# Side-chain swaps in a minibinder against a bacterial DUF4145 domain-containing protein

The site on this bacterial DUF4145 domain-containing protein posed a problem of mixed chemistry. Aromatic rings, prolines and aliphatic side chains lay across its helices and loops, interspersed with polar backbone groups and charges of both signs. A binder had to cover this surface while compensating for the water it displaced.

Target sequence: MTRARLTSTLVQPRATNVAGLPPDVQALYDEARRCIQYTSYTSAVLTLRKLLMHVAVEQGAEPNKSFATYVGHLDENHWIPPNGREWVDKLRSYGNEATHEIKVMSEEEAVQLLDFAEMLLKFVYEFPSKLS

Starting binder, 73 residues: NKNDFKELMQKIWKLVKEAVEKGEDVEVFKEELDKLFEEYNIDEEVRKEMIKETIKIFKKTLKEKKKKKEEEQ

Predicted starting complex, target first:
């Protein structure tokens, strides 16, 4: 009896595990990592947008606000590194559907957003969870 | 506590911004970062992980700044 099904689930996705994540954040982060691993870059970006909005609400942002507002909240609370203005603009554009066309995301765009999310989750959740 | 952590984060980002603007060597930046963490009572293992991640951010930010300068010609 072969274990081929198990070996496919053991392929490491892009980015690393992050400790201390709430269950919903963990699920979205893992989903986004799988999306990139299997080249579903548009799905990865949409999932990461949802993850970032969820994080902002957990960090005190009001619900039912625009994505740009949630990113602004994270920035105001010092979760976004220097030169983060450019990253903020990218985050807004990734979810902007102001045209009739479906925006297809590249590997580079999805990977940049995943790397940003990984860093953010470490500073928002992992590092504080280890302080005593 | 969490208030002290947010203060530390603000100071870390300030150091990164200043070091990138100066084009500092990574070893010089690491020394500045070590001095900052001495002001805070952070568990040694967490401190090491935070420094590691901050250095990654510094290197990425510096690389992106250099790439932008080359494209602006």
């Amino acid at each position: 009896m072969t274990r081929a099904r198990l070996t496919s689930t053991l392929v490491q996705p892009r980015a690393t595990n992050v400790a201390g994540l709430p269950p919903d954040v963990q699920a979205l982060y893992d989903e986004a990592r799988r999306c990139i691993q299997y080249t579903s870059y548009t799905s990865a970006v949409l999932t990461l947008r949802k993850l970032l909005m969820h994080v902002a609400v957990e960090q005190g942002a009001e619900p039912n606000k625009s994505f740009a507002t949630y990113v602004g909240h994270l920035d105001e609370n010092h979760w976004i590194p220097p030169n983060g203005r450019e990253w903020v603009d990218k985050l807004r554009s990734y979810g902007n559907e102001a045209t009739h066309e479906i925006k297809v995301m590249s590997e580079e765009e999805a990977v940049q957003l995943l790397d940003f999310a990984e860093m953010l989750l470490k500073f928002v959740y992992e590092f504080p969870s280890k302080l005593s | 506590n969490k208030n002290d952590f947010k203060e530390l984060m603000q100071k870390i980002w300030k150091l990164v911004k200043e070091a990138v603007e100066k084009g500092e060597d990574v070893e010089v930046f690491k020394e500045e970062l070590d001095k900052l963490f001495e002001e805070y009572n952070i568990d040694e293992e967490v401190r090491k992980e935070m420094i590691k991640e901050t250095i990654k951010i510094f290197k990425k930010t510096l690389k992106e700044k250099k790439k932008k300068k080359e494209e602006e010609q």

All structures were computed, and every verdict on binding was a prediction from a modeled interface, not a measurement. Each variant was made from the best design so far and compared with it, and every swap was in the binder.

## 1. K6→Q

K6→Q, in helix 1, outperformed the starting design in silico and was carried forward. Lysine had hydrogen-bonded to target N77. Glutamine bonded to the backbone of that residue and also rested against target W79. Its shorter, neutral side chain probably suited a spot where a backbone group lay beside an aromatic ring. Elsewhere, binder M50 reached target F123, while binder T61 drew back from target N83.

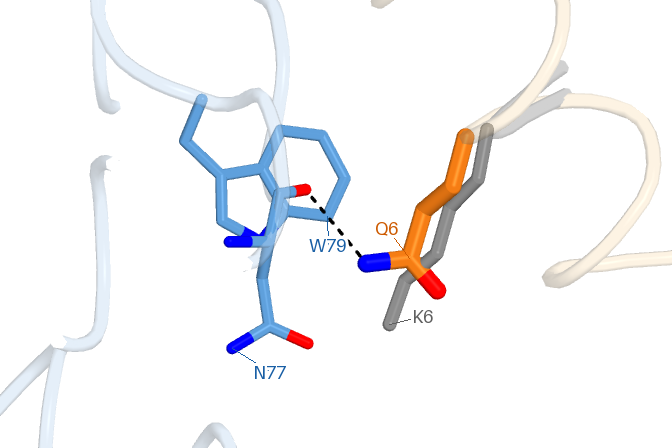
K6→Q, with the old side chain in gray, the new one in orange, and target N77 and W79 in blue. Throughout, dashed lines are the polar contacts of just the one model drawn; some don't hold up in repeat predictions, and the text doesn't count them.

## 2. K17→M + E64→D

K17→M + E64→D was inferior by the score and was dropped. In helix 1, methionine lay against target P82 just as lysine had. In helix 3, glutamate had lacked a steady partner, whereas aspartate sat near the like charge of target E86. Repulsion may have contributed, although neither swap was tested alone. Binder M9 also lost touch with target H78 and W79.

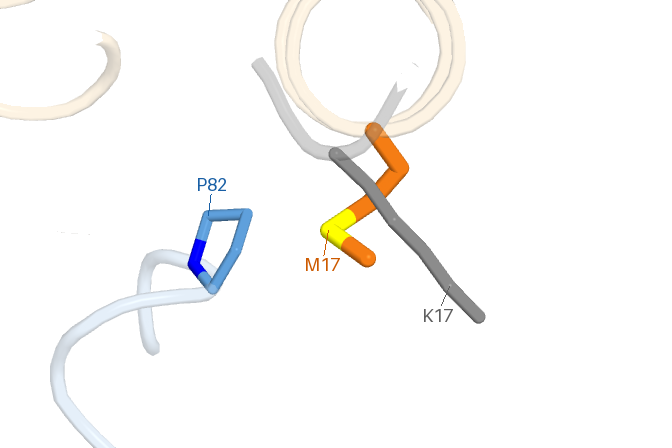
K17→M beside target P82.

## 3. M50→Y

With M50→Y in helix 3, the design underperformed by a wide margin in silico, so methionine stayed. Tyrosine preserved the packing against target F123 and F127 and added a hydrogen bond to the F127 backbone. In helix 1, however, binder Q6 lost its bond to target N77, and binder M9 and K17 parted from target H78 and P82, respectively. The rigid, bulky ring may have shifted how the whole binder sat.

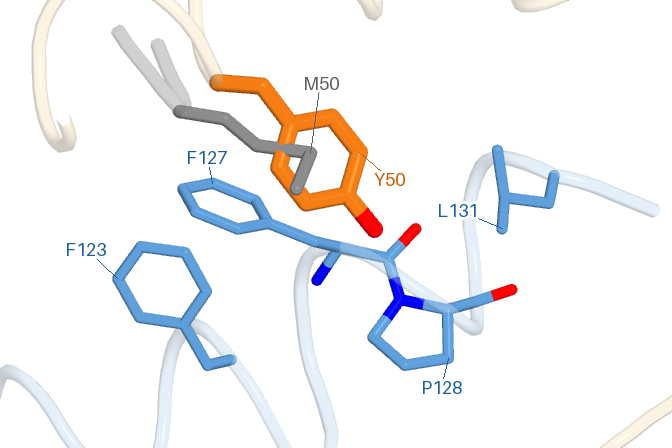
M50→Y with target F123, F127, P128 and L131.

## 4. I42→V + E64→P

I42→V + E64→P left the score essentially unchanged and was not adopted. The loop isoleucine had packed against target L131, which the shorter valine only grazed. Position 64 had no lasting target contact before or after, and binder T61 regained target N83. Proline usually disturbs a helix, but this pair carried no evident net cost.

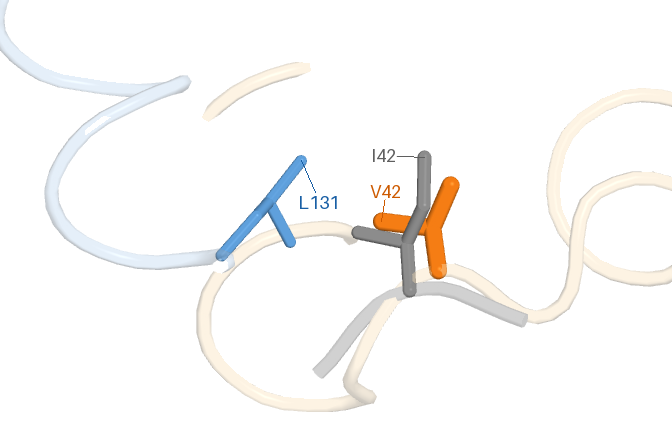
I42→V next to target L131.

## 5. F5→L

The helix 1 swap F5→L underperformed in silico and was discarded. Phenylalanine had spanned a nonpolar patch made of target W79, F127, P128 and L131. Leucine held only P128, and binder M9 lost target H78. Hydrophobic character alone was apparently insufficient without the reach and flat face of the ring.

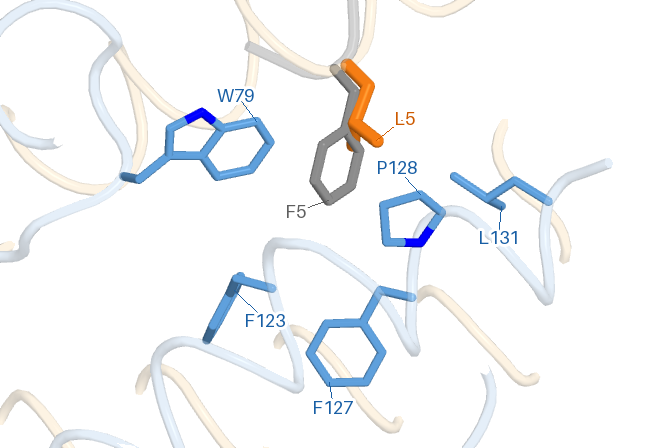
F5→L among target W79, F123, F127, P128 and L131.

## 6. F5→M

F5→M proved inferior by the score, leaving phenylalanine in place. Methionine reached the same target residues as the ring had, while binder Q6 gained a further hydrogen bond to target N77 and binder T61 met target N83. These contacts did not explain the decline. Possibly a rigid aromatic face fitted the patch more closely than a flexible chain could.

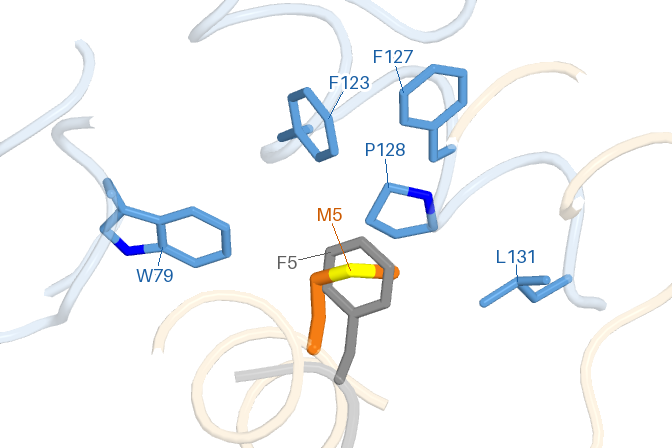
F5→M among target W79, F123, F127, P128 and L131.

## 7. I42→F + E49→Q

The variant carrying I42→F + E49→Q underperformed in silico and was set aside. In the loop, phenylalanine touched target L131 as isoleucine had, but binder V46 lost its own contact there. In helix 3, glutamine stayed against target F127 and removed a like-charge pairing with target E126, at the price of the salt bridge to target K130. Either crowding near L131 or the missing bridge could have been responsible.

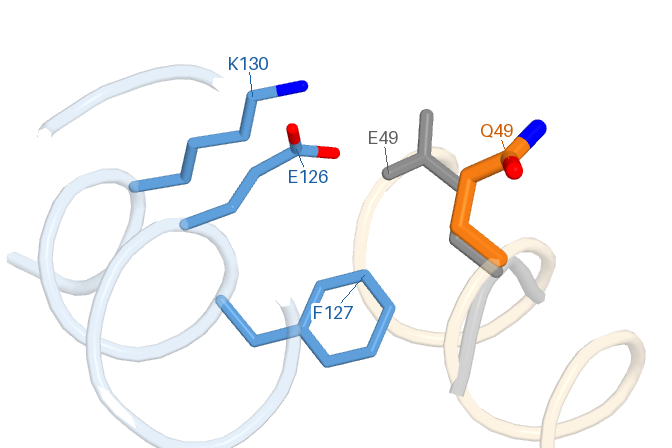
E49→Q with target E126, F127 and K130.

## 8. E64→V

By the score, E64→V was inferior to the best design so far, and it was not kept. Neither side chain engaged the target steadily from this helix 3 position, though the distant binder M9 lost target H78 and W79. The local contacts offered no explanation. Valine's modest helix propensity was also an unconvincing cause, since the variant with proline here had held level.

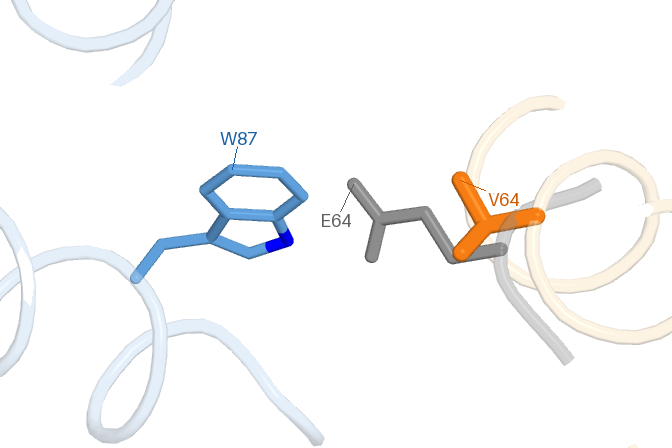
E64→V shown with target W87.

## 9. T61→I + E64→R

T61→I + E64→R, both in helix 3, roughly matched the best design so far in silico and did not replace it. Threonine had only brushed target P82 and N83, whereas isoleucine settled against P82. Arginine formed a new salt bridge with target E86. Both looked chemically suitable, but any benefit may have been offset as binder K56 approached the like charge of target K122 and binder M9 left target H78.

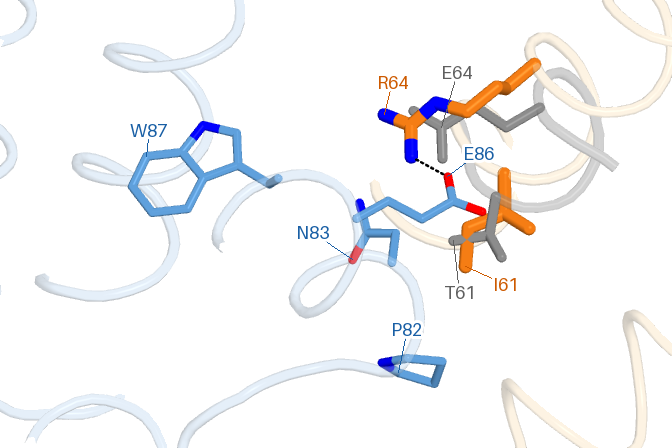
T61→I + E64→R with target P82, N83, E86 and W87.

## 10. V46→Q + M50→L

The helix 3 pair V46→Q + M50→L was far inferior by the score and was rejected. Valine had nestled against target F127, K130 and L131, of which glutamine retained only L131. Leucine kept methionine's partners, target F123 and F127. In helix 1, binder F5, M9 and W13 lost target W79, H78 and I80, respectively. A polar amide in a nonpolar spot, a branched replacement for methionine, or both may have unsettled the wider interface.

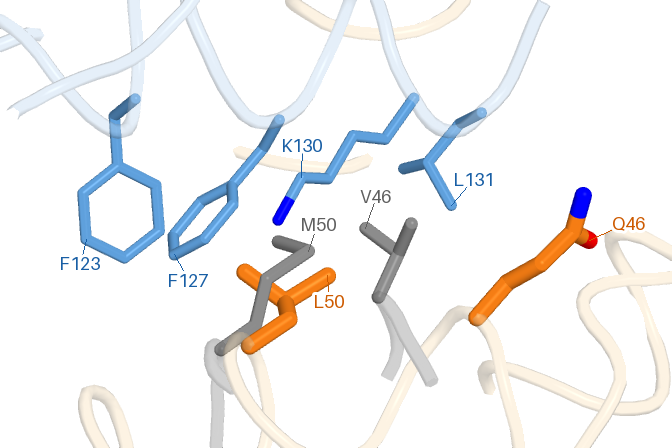
V46→Q + M50→L with target F123, F127, K130 and L131.

## 11. T54→D

T54→D, in helix 3, underperformed in silico, and threonine was retained. Both side chains made only glancing contact with target F123. Binder E64 moved near the like charge of target E86, and binder M9 lost target H78 and W79. One plausible cost was stripping water from a carboxylate beside a phenyl ring that offered no compensating charge.

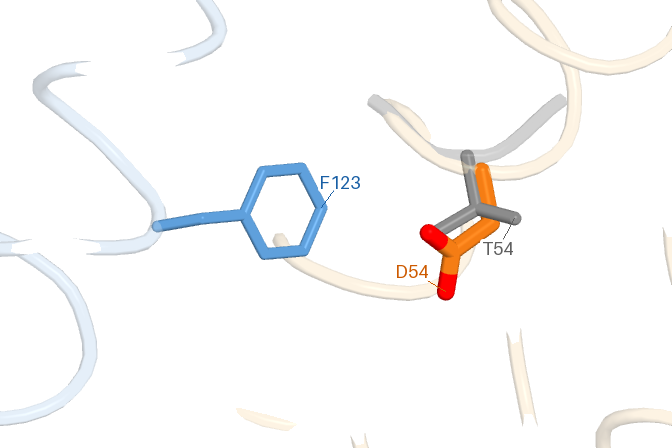
T54→D beside target F123.

## 12. F5→Y + E71→L

F5→Y + E71→L was superior by the score, and both swaps joined K6→Q in the best design so far. Tyrosine kept the ring's packing against target W79, P128 and L131, gave up F127, and hydrogen-bonded to the backbone of target F123. Position 71, late in helix 3, had no steady target contact in either form. The tyrosine hydroxyl was thus the likelier cause, though no variant isolated it.

Binder T61 regained target N83, while binder M9 lost target H78 and W79. Those same M9 losses were therefore unlikely, alone, to explain the earlier declines.

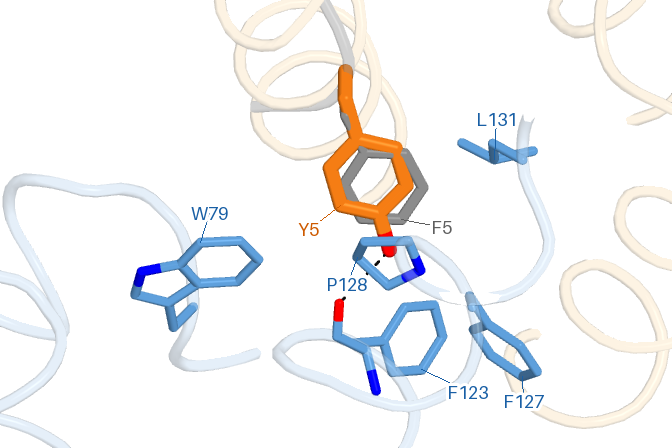
F5→Y among target W79, F123, F127, P128 and L131.

## 13. K2→Q

K2→Q made no appreciable difference in silico and was not carried forward. At the start of helix 1, neither lysine nor glutamine held a persistent target contact, so this positive charge appeared to contribute little to the interface.

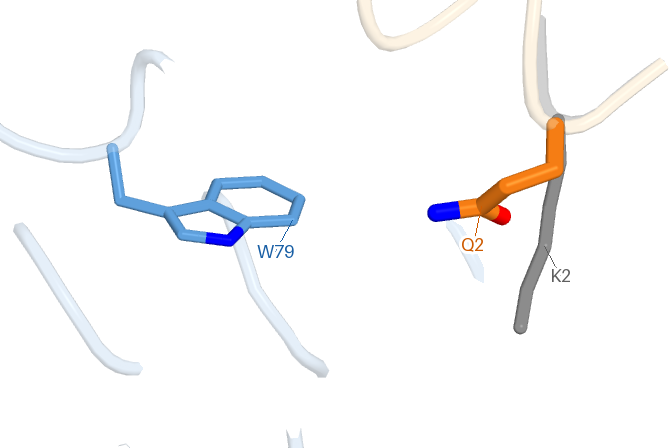
K2→Q shown with target W79.

## 14. Q10→K + E64→Q

Q10→K + E64→Q scored on a par with the best design so far, which stayed unchanged. In helix 1, lysine leaned on target H78 as glutamine had, probably because both offer a run of methylene groups. Position 64 remained without a steady partner. A new hydrogen bond between binder K2 and target Q59 brought no evident advantage.

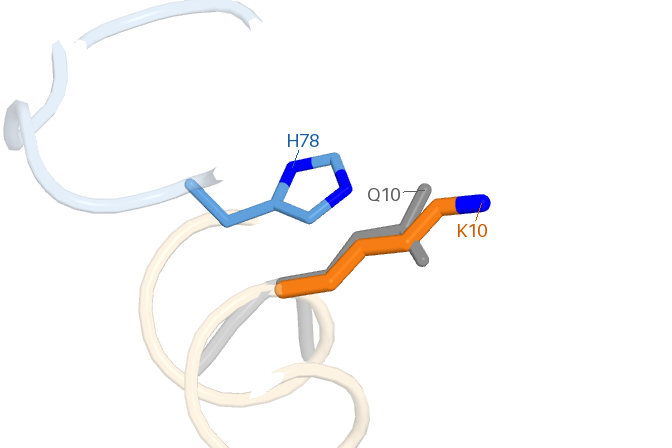
Q10→K beside target H78.

## 15. K2→Q + Q10→K

Combining K2→Q + Q10→K gave a near tie in silico, and neither swap was kept. Position 2 again had no regular contact, and lysine took over glutamine's packing against target H78. The result agreed with the previous two variants, suggesting that both positions accepted either an amide or an amine.

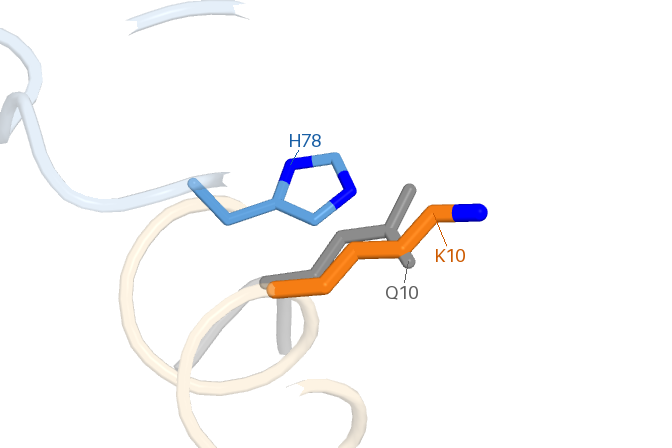
Q10→K with target H78.

## 16. Q6→Y + Q10→H

Q6→Y + Q10→H, both in helix 1, underperformed in silico and was dropped. Tyrosine stayed against target W79 but lacked glutamine's hydrogen bond to the backbone of target N77. Histidine kept the packing with target H78 and added a hydrogen bond to it, while binder Y5 and M9 gained target F127 and W79, respectively. The lost backbone bond may have outweighed these additions, although a cost from histidine could not be excluded.

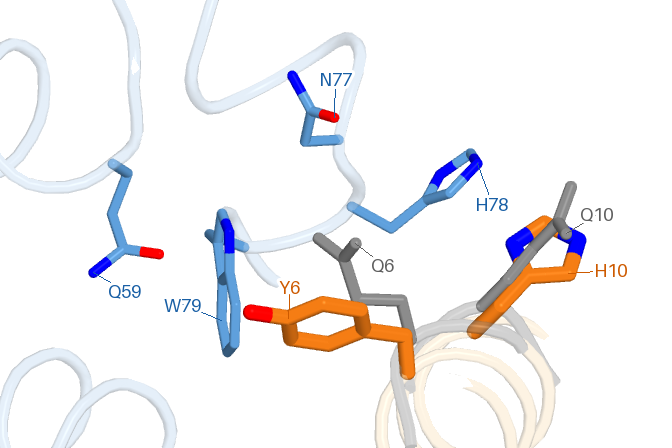
Q6→Y + Q10→H with target Q59, N77, H78 and W79.

## 17. K67→R

The score was about the same after K67→R, so lysine remained. The swap preserved a positive charge late in helix 3, where neither residue held on to the target. Neighboring binder K68 formed a salt bridge with target E86, but as in variant 9, pairing with that glutamate came without a gain in predicted binding.

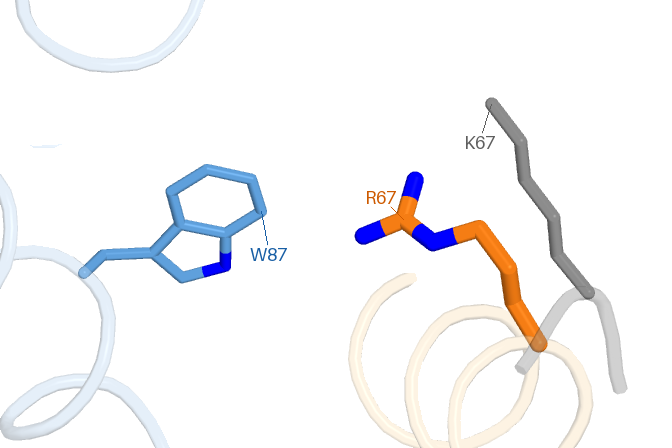
K67→R shown with target W87.

## 18. E49→L

E49→L, in helix 3, performed comparably in silico and was not adopted. Glutamate had lain against target F127 and bridged to target K130 while sitting near the like charge of target E126. Leucine packed against both F127 and K130, and binder K68 paired with target E86. Added packing and relief from repulsion may have balanced the lost bridge, which appeared to be replaceable.

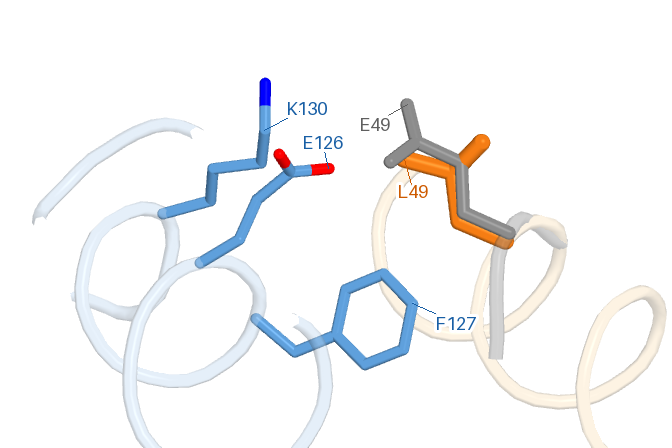
E49→L with target E126, F127 and K130.

## The final design and what the target favors

The overall best was variant 12, carrying F5→Y + K6→Q + E71→L. It far outperformed the starting design in silico, and its interface was predicted with confidence.

Final sequence: NKNDYQELMQKIWKLVKEAVEKGEDVEVFKEELDKLFEEYNIDEEVRKEMIKETIKIFKKTLKEKKKKKELEQ

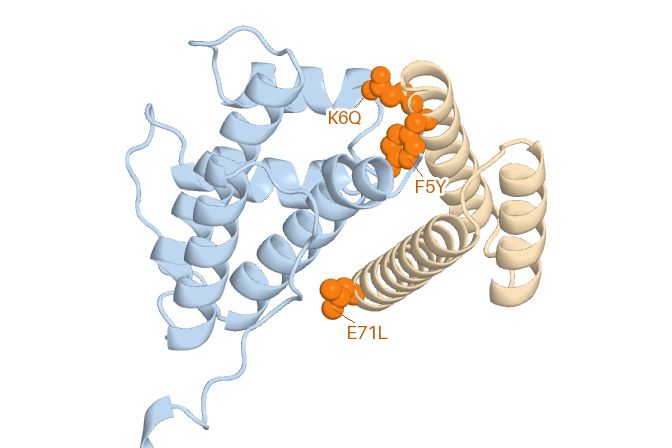
The final complex, with the target in pale blue, the binder in pale orange, and the side chains changed by F5→Y + K6→Q + E71→L as orange spheres.

The predictions favored nonpolar packing from binder helices 1 and 3, supported by hydrogen bonds to the target backbone. Position 5 did best with an aromatic ring against target W79, P128 and L131, and the leading design used tyrosine to reach the F123 backbone as well. Position 6 favored glutamine, bonded to the backbone of target N77. Binder W13 followed the same pattern, bonding to the backbone of target H78 while covering I80, P81, P82 and F123, but it was never varied. Nor were the nonpolar contacts from binder M9, V16 and I57, or the salt bridge from binder E53 to target K122.

In helix 3, the predictions favored keeping a small hydrophobic residue at 46 and flexible methionine at 50, over the patch around target F123 and F127. Binder position 49 accepted glutamate or leucine, positions 2, 10 and 67 tolerated the lysine, glutamine or arginine exchanges tried, and salt bridges to target E86 offered no clear benefit. The modeled outcomes argued against leucine or methionine at 5, a bulky tyrosine at 50, aspartate at 54 and, for unclear reasons, valine at 64. Less certainly, because the swaps came in pairs, they also disfavored a large ring at 42, a polar residue at 46, and giving up the backbone hydrogen bond from position 6.